# Side-chain preferences of a minibinder against ribosomal protein bL17

The binder covered a broad, mostly helical surface of the bacterial large ribosomal subunit protein bL17. Small and nonpolar side chains lay in the middle of this surface, with charged residues around them and a loop and strand along one edge. The binder was a 70-residue minibinder with three helices.

Target sequence: MRNRKLGRTADHRKALLRNMATSVIQYGQIETTEMKAKEVSAVVDSLVTLAKRGDLHARRQAAAYVRNIEVDENGTTALQKLFNEIGPEYADRTGGYTRVVKTRIRRGDAAPMAIVEFVK

Starting binder: MEDEAFERYQELQRLAAENGGEDALVDAFFEALEEAGDEAEDDEEEFERLFSTIIERFSEVLDELERAQQ

The predicted pose of the binder on its target:
């Protein structure tokens, strides 16, 4: 039950960023620390750039990063949403597909918090 | 990472999308992320510092491209 995350620190960090980026694709936004929000923003912007091209190379590269999860009741995967819905939605925008909006200071550790979200 | 460097990195992605080279840029970005994770190991603060350095290096690439176009 508690055997997760043992001995693979690089995998943990990559997994965290992959999870957060996938959640932005799934939900359109997430709240996290400001530093993580900027990291996720850079990752998601790169993924949207791939999705706007839509070729096989772009899909393979995005698939190595985006979690293979279903994001709606129709069985659409996060990767499918990225390439079939989000990419076309941003076809007429150049750069800056997400933004980081500072929100609050988290009480426990005084971490500055932010929302990373798609720009509409 | 500094807000200015973050914004310059977003500008670089836009230019790459418009002018070609975006595959190489994205490849380099994800490769640098993996290297940062390997180097930082379990030190989360070090990873965040390395990530910020990645973004700063790529924003410097934009500065070089802008100079070359003038």

All structures and effects on binding were computed with a model, and none was measured. Each mutant was built on the incumbent, meaning the best design up to that point, and compared with it.

## 1. Glu34→Arg + Phe51→Pro

Binder Glu34, in helix 2, only grazed target Lys14, while Phe51, in helix 3, rested against target Glu39 and Ala42. The prediction was that this mutant should bind far less tightly than the incumbent.

The model could not place it reliably on the target. Proline probably disrupted helix 3 as well as removing the aromatic ring, and arginine may have repelled target Lys14. The two effects could not be separated.

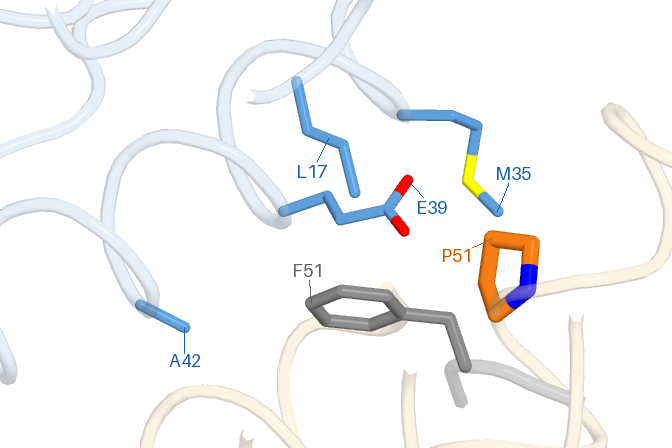
Phe51→Pro beside target Leu17, Met35, Glu39 and Ala42, with the old side chain in gray, the new one in orange and target residues in blue. The close-ups each come from a single predicted structure, whose polar contacts are dashed; a bond that most other predictions lack is treated as absent in the text.

## 2. Asp3→Ser

Asp3, early in helix 1, formed salt bridges with target Lys38 and Lys102, although it also lay near the like charge of target Glu34. With serine in its place, predicted affinity fell steeply.

No dependable bound arrangement emerged. It is tempting to blame the missing salt bridges, but without a trustworthy structure their loss could not be distinguished from an effect of serine itself, which is a fairly poor helix former.

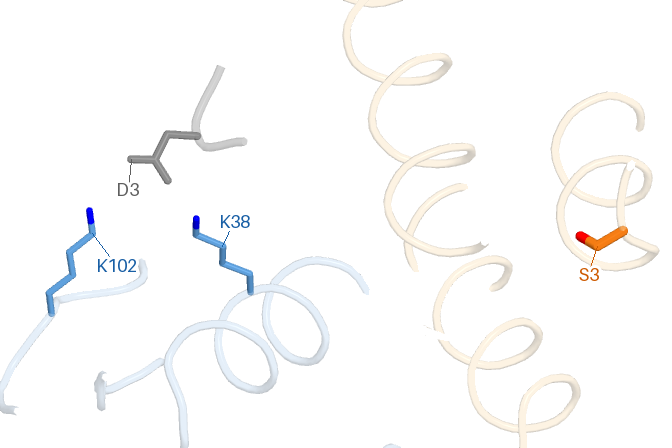
Asp3→Ser laid onto the earlier design's pose, with target Lys38 and Lys102.

## 3. Asp23→Ala

Asp23, in helix 2, lay against target Arg53 and formed a salt bridge with it. What happened to modelled binding with alanine was that it stayed about level, and the starting design remained the incumbent.

Ala23 still touched target Arg53. The charge pair apparently contributed little, as is common where water competes for both partners.

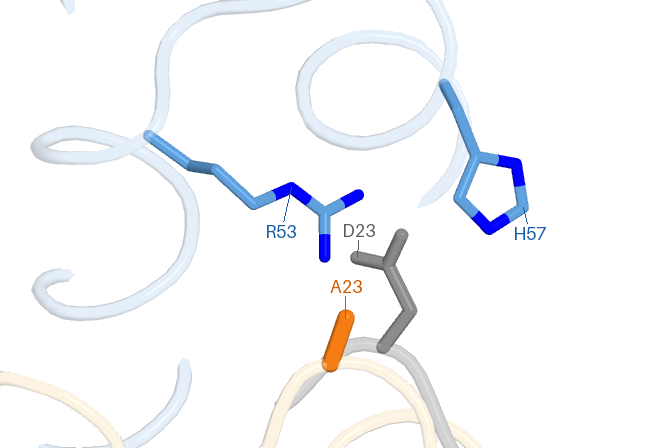
Asp23→Ala with target Arg53 and His57.

## 4. Gly37→Met

Gly37, in helix 2, made only faint contact with target Ala10 and Arg13. Relative to the incumbent, computed binding improved greatly, and Met37 was carried forward.

The methionine lay against target Arg13 and Lys14. Nearby, binder Leu33 reached target Leu17, and binder Glu34 gained a salt bridge to target Lys14 and a hydrogen bond to target Tyr65. In exchange, binder Phe6 left target Ser41, and binder Tyr9 and Gln13 lost their hydrogen bonds to target Ser46. Arginine and lysine have long nonpolar stems, which methionine probably helped to cover. Replacing glycine may also have steadied the helix.

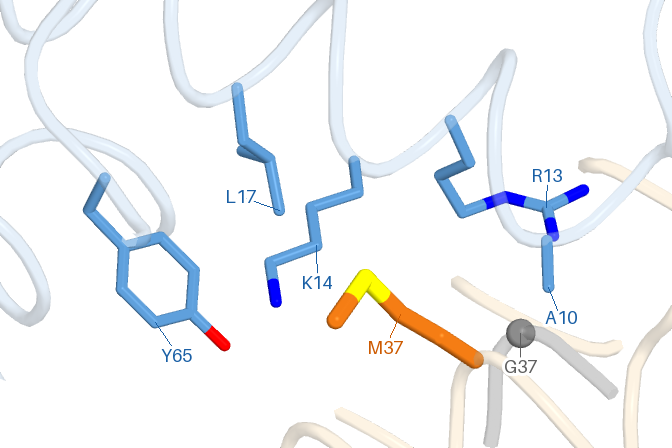
Gly37→Met among target Ala10, Arg13, Lys14, Leu17 and Tyr65.

## 5. Asp38→Glu

Asp38, in helix 2, just brushed target Ala10. If tested, the glutamate mutant would be expected to come out roughly level with the incumbent, so it was not kept.

Glu38 had no persistent contact with the target, although binder Glu41 picked up one with target Leu6. A substitution that preserved the charge at such a marginal position probably changed little.

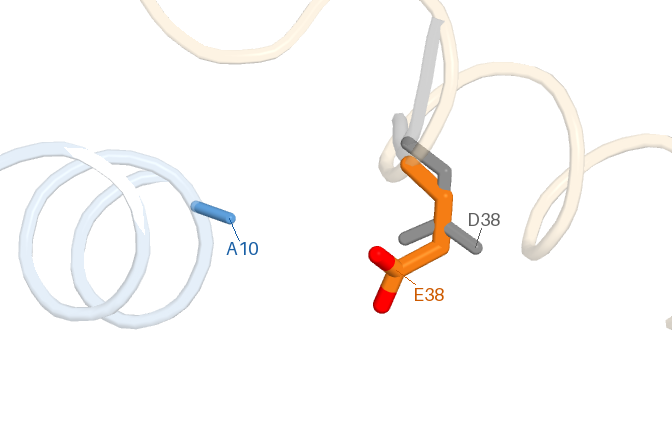
Asp38→Glu near target Ala10.

## 6. Glu22→Ala + Asp38→Glu

Glu22, early in helix 2, leaned on target Thr49, and Asp38 again had only its light contact with target Ala10. This mutant showed essentially unchanged binding in the model, and the incumbent stayed.

Ala22 scarcely reached target Thr49, Glu38 found no steady partner, and binder Leu33 lost contact with target Leu17. Since Asp38→Glu had been neutral alone, the Glu22 side chain appeared dispensable too.

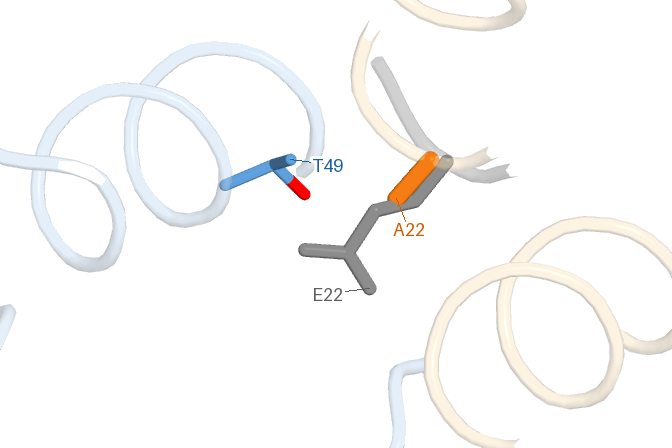
Glu22→Ala next to target Thr49.

## 7. Met1→Trp + Ser52→Tyr

Met1, at the binder's N-terminus, sat against target Met35 and Lys38, while Ser52, in helix 3, skimmed target Met35. The double mutant was predicted to bind less tightly than the incumbent.

Trp1 stayed against target Lys38 and made a backbone hydrogen bond to it, but no longer covered target Met35. Tyr52 made no lasting contact. Losing the nonpolar contact with that methionine may have mattered, although neither substitution was tried alone.

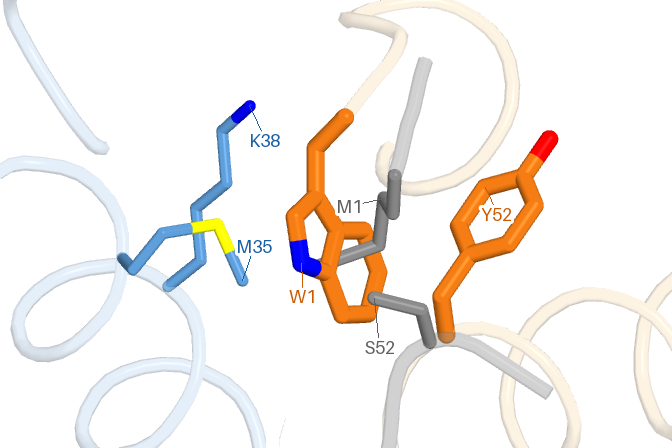
Met1→Trp + Ser52→Tyr with target Met35 and Lys38.

## 8. Arg14→Met + Val26→Lys

Arg14, in helix 1, lightly touched target Thr94 and Gly95. Val26, in helix 2, nestled against target Ser46, Thr49 and Leu50. Through these substitutions, the binder's predicted affinity dropped sharply.

The model found no convincing complex. The likelier cause was a long, charged lysine pushed into a snug and partly nonpolar site, but a contribution from Met14 could not be excluded.

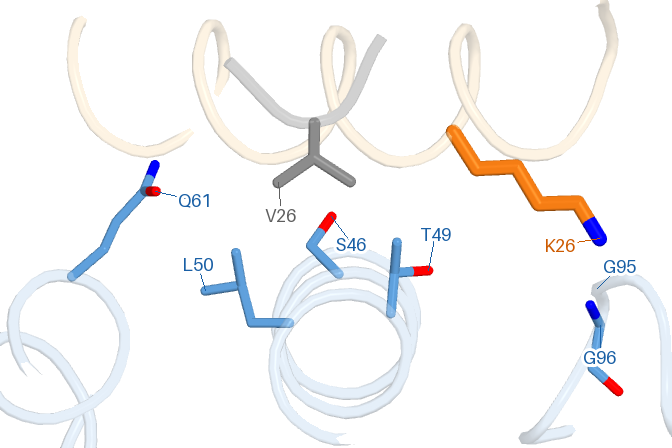
Val26→Lys laid onto the earlier design's pose, with target Ser46, Thr49, Leu50 and Gln61.

## 9. Tyr9→Glu + Gln13→Tyr

Both positions lay in helix 1, where Tyr9 covered target Ala42 and Gln13 made glancing contact with target Asp45, Ser46 and Thr94. What these substitutions did to computed binding was to lower it greatly.

Again the binder could not be placed with confidence. Glu9 would have replaced an aromatic ring with a charge beside a nonpolar residue, and Tyr13 may have been too bulky for its site. Either could have been responsible.

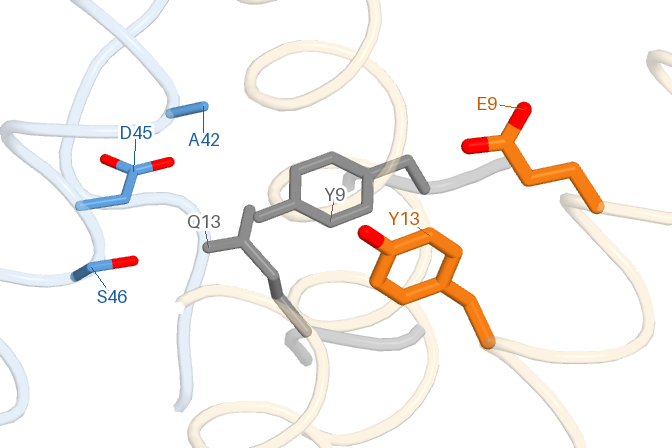
Tyr9→Glu + Gln13→Tyr laid onto the earlier design's pose, with target Ala42, Asp45 and Ser46.

## 10. Phe29→Tyr

Phe29, in helix 2, pressed against target Ala42 and Val43. Relative to the incumbent, predicted binding deteriorated severely with tyrosine.

No reliable complex was obtained, even though only a hydroxyl group had been added. The ring probably occupied a tight nonpolar site that offered the hydroxyl neither room nor a suitable hydrogen-bond partner.

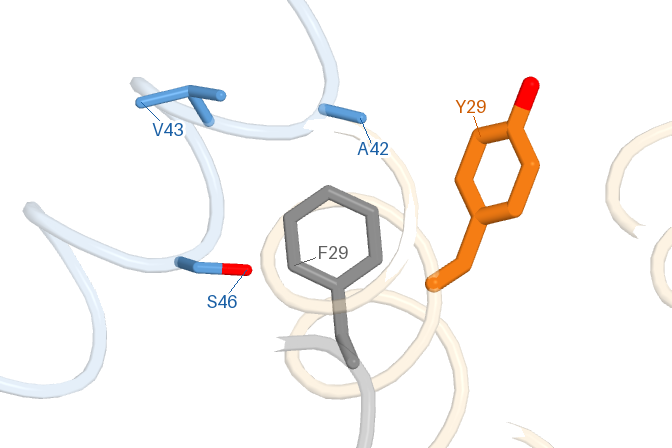
Phe29→Tyr laid onto the earlier design's pose, with target Ala42, Val43 and Ser46.

## 11. Ala17→Gly + Glu22→Ala

Ala17, in helix 1, rested on target Thr94, and Glu22, in helix 2, on target Thr49. If tested, this mutant would be expected to come out far ahead of the incumbent. Both substitutions were carried forward alongside Met37.

The smaller residues only grazed those threonines, but contacts changed elsewhere. Binder Gln10 gained a hydrogen bond to target Asp45 and a contact with target Gly96. Binder Phe6 traded target Val100 for Ser41, and binder Leu33 lost target Leu17.

Trimming the side chains may have let helix 1 settle into a better position. Glu22→Ala had been neutral in mutant 6, which pointed toward Gly17 or the combination, but Gly17 was never tried alone.

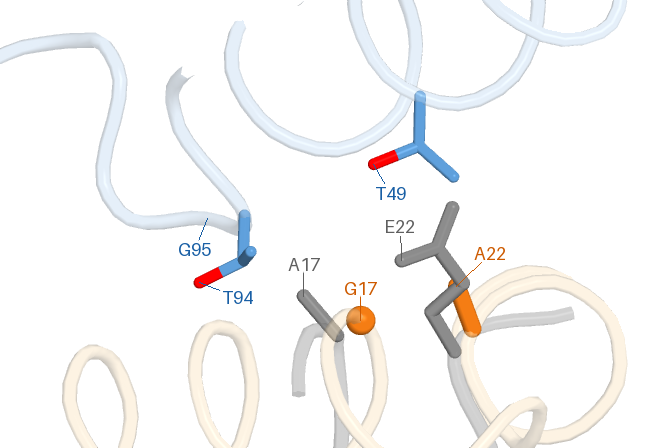
Ala17→Gly + Glu22→Ala with target Thr49, Thr94 and Gly95.

## 12. Met37→Ile

In the new incumbent, Met37 of helix 2 lay against target Lys14. The isoleucine mutant showed about the same predicted binding, so methionine was retained.

Ile37 contacted target Ala10, Arg13 and Lys14, and binder Glu34 also settled against that lysine. Touching more residues brought no clear benefit, which suggested that either hydrophobic side chain filled the site adequately.

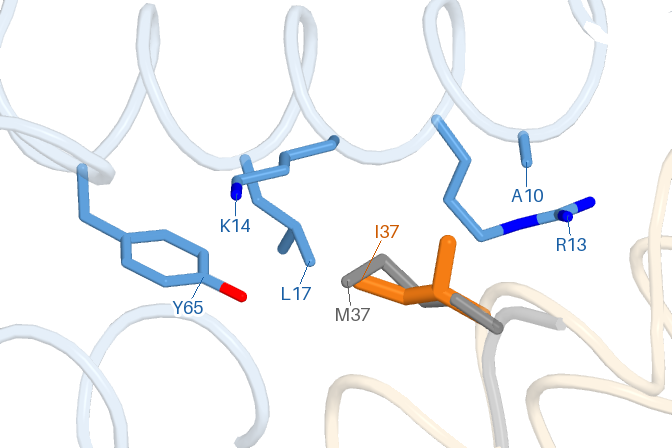
Met37→Ile among target Ala10, Arg13, Lys14, Leu17 and Tyr65.

## 13. Asp3→Ala

Asp3, in helix 1, still paired with target Lys38 and Lys102 and sat close to target Glu34. According to the model, the alanine mutant should bind about as well as the incumbent, which stayed in place.

Ala3 made no steady target contact, so the salt bridges were dispensable here, perhaps because the repulsion went with them. Their loss alone was therefore a poor explanation for mutant 2. Alanine may have supported the helix better than serine, or the substitutions adopted in between may have made the binder more tolerant.

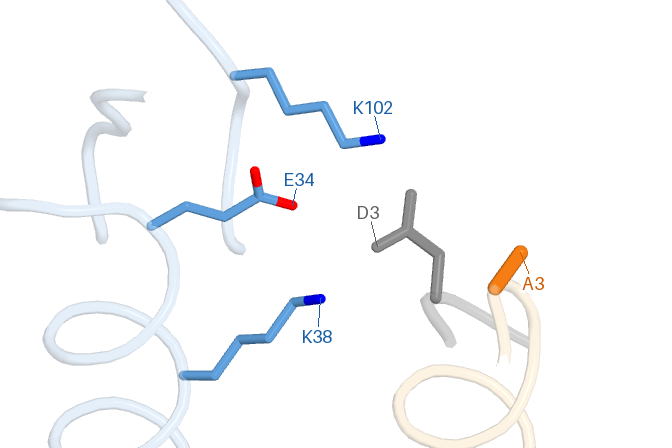
Asp3→Ala with target Glu34, Lys38 and Lys102.

## 14. Val26→Ile

Val26, in helix 2, remained seated on target Ser46, Thr49 and Leu50. This substitution enlarged it by a single carbon, and modelled affinity fell a long way.

Ile26 touched the same residues, but helix 1 suffered. Binder Phe6 left target Ser41, binder Gln10 left target Gly96, and binder Gln13 lost its hydrogen bond to target Asp45. The extra bulk probably shifted the binder on the surface. A tight size limit would also fit the result with lysine in mutant 8.

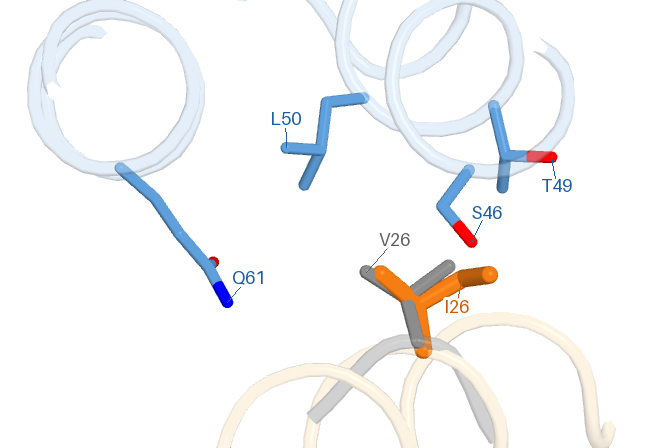
Val26→Ile with target Ser46, Thr49, Leu50 and Gln61.

## 15. Gln10→Glu

Gln10, in helix 1, lay against target Gly96 and hydrogen-bonded to target Asp45 and the backbone of target Thr98. What happened to predicted binding with glutamate was that it went down sharply.

Glu10 lost those contacts and placed a negative charge beside target Asp45. Binder Gln13 also lost its hydrogen bonds to target Asp45 and the Gly96 backbone, and binder Phe6 left target Ser41, while binder Phe30 gained target Gln61. Glutamate has nearly the shape of glutamine, so the likely causes were charge repulsion and the loss of the amide as a hydrogen-bond donor.

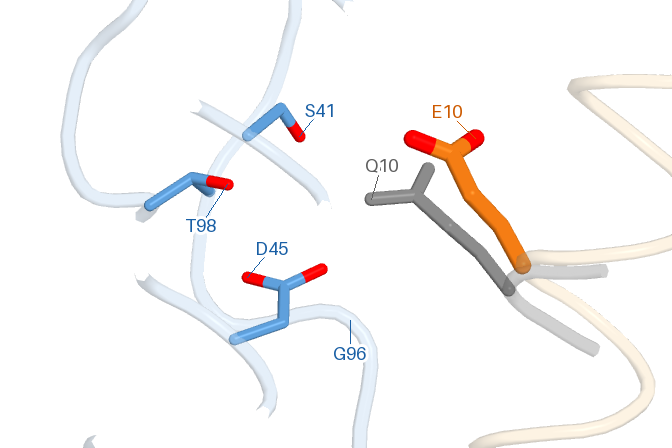
Gln10→Glu with target Ser41, Asp45, Gly96 and Thr98.

## 16. Gln10→His + Ala40→Glu

Gln10 linked helix 1 to target Asp45, Gly96 and Thr98, whereas Ala40, at the end of helix 2, hardly reached target Arg13. Compared with the incumbent, computed binding deteriorated greatly.

His10 only brushed target Ser41, Asp45 and Thr98, and Glu40 did the same with target Lys5, Thr9 and Arg13. Binder Met1 lost target Met35, and binder Arg14 lost its backbone hydrogen bond to target Thr94 and its contact with target Gly95. Binder Phe6 and Phe29 gained target Val100 and Ser46, respectively. Histidine probably could not reproduce the hydrogen-bond geometry of glutamine, although Glu40 may have shared the blame.

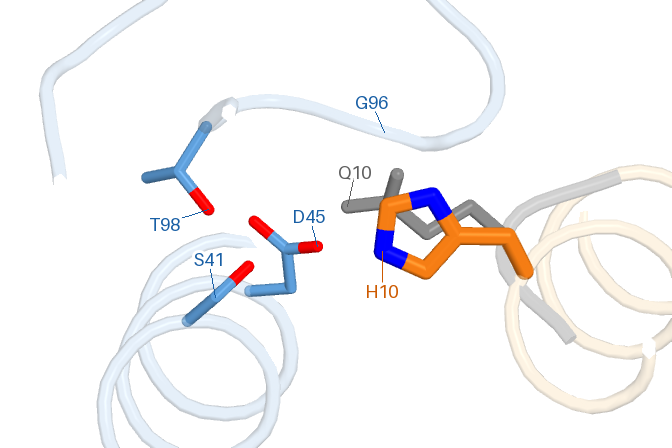
Gln10→His with target Ser41, Asp45, Gly96 and Thr98.

## The resulting design and what the target favored

The best design overall was mutant 11, which carried Ala17→Gly + Glu22→Ala + Gly37→Met and was predicted to bind far better than the start.

Final binder: MEDEAFERYQELQRLAGENGGADALVDAFFEALEEAMDEAEDDEEEFERLFSTIIERFSEVLDELERAQQ

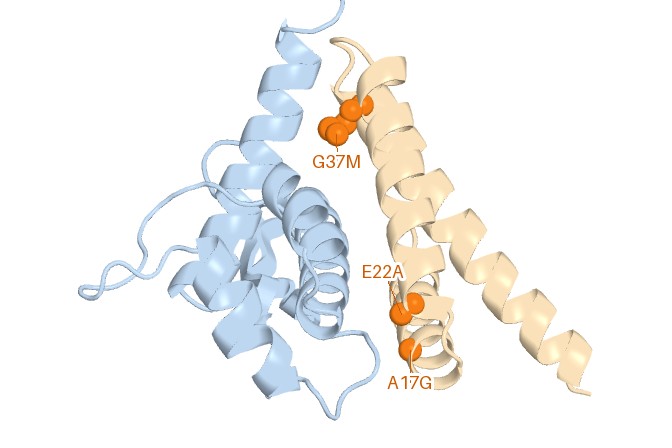
The whole final complex, with the target in pale blue, the binder in pale orange and the side chains that differ from the start as orange spheres.

The predictions favored a closely fitted nonpolar center, with Val26 on target Ser46, Thr49 and Leu50, and Phe29 on target Ala42 and Val43. Binder Phe6, Phe30, Leu33, Phe47 and Phe51 extended the contact surface, although none was varied alone. At binder position 37, beside target Arg13 and Lys14, the model preferred a substantial hydrophobic residue, with methionine and isoleucine about equal.

Along helix 1, the predictions favored a neutral amide at position 10, which joined binder Gln13 in hydrogen bonding to target Asp45 and the nearby target backbone. Small residues at binder positions 17 and 22 were favored as a pair. The salt bridges of binder Asp23 and, in the final design, Asp3 could be given up for alanine at little predicted cost.

The substitutions to avoid, according to the model, were extra bulk at position 26, a hydroxyl on the ring at 29, an acid at 10 and, at least in the starting design, serine at 3. Proline at 51, lysine at 26, glutamate at 9, tyrosine at 13 and histidine at 10 were also suspect, but each was seen only in a double mutant.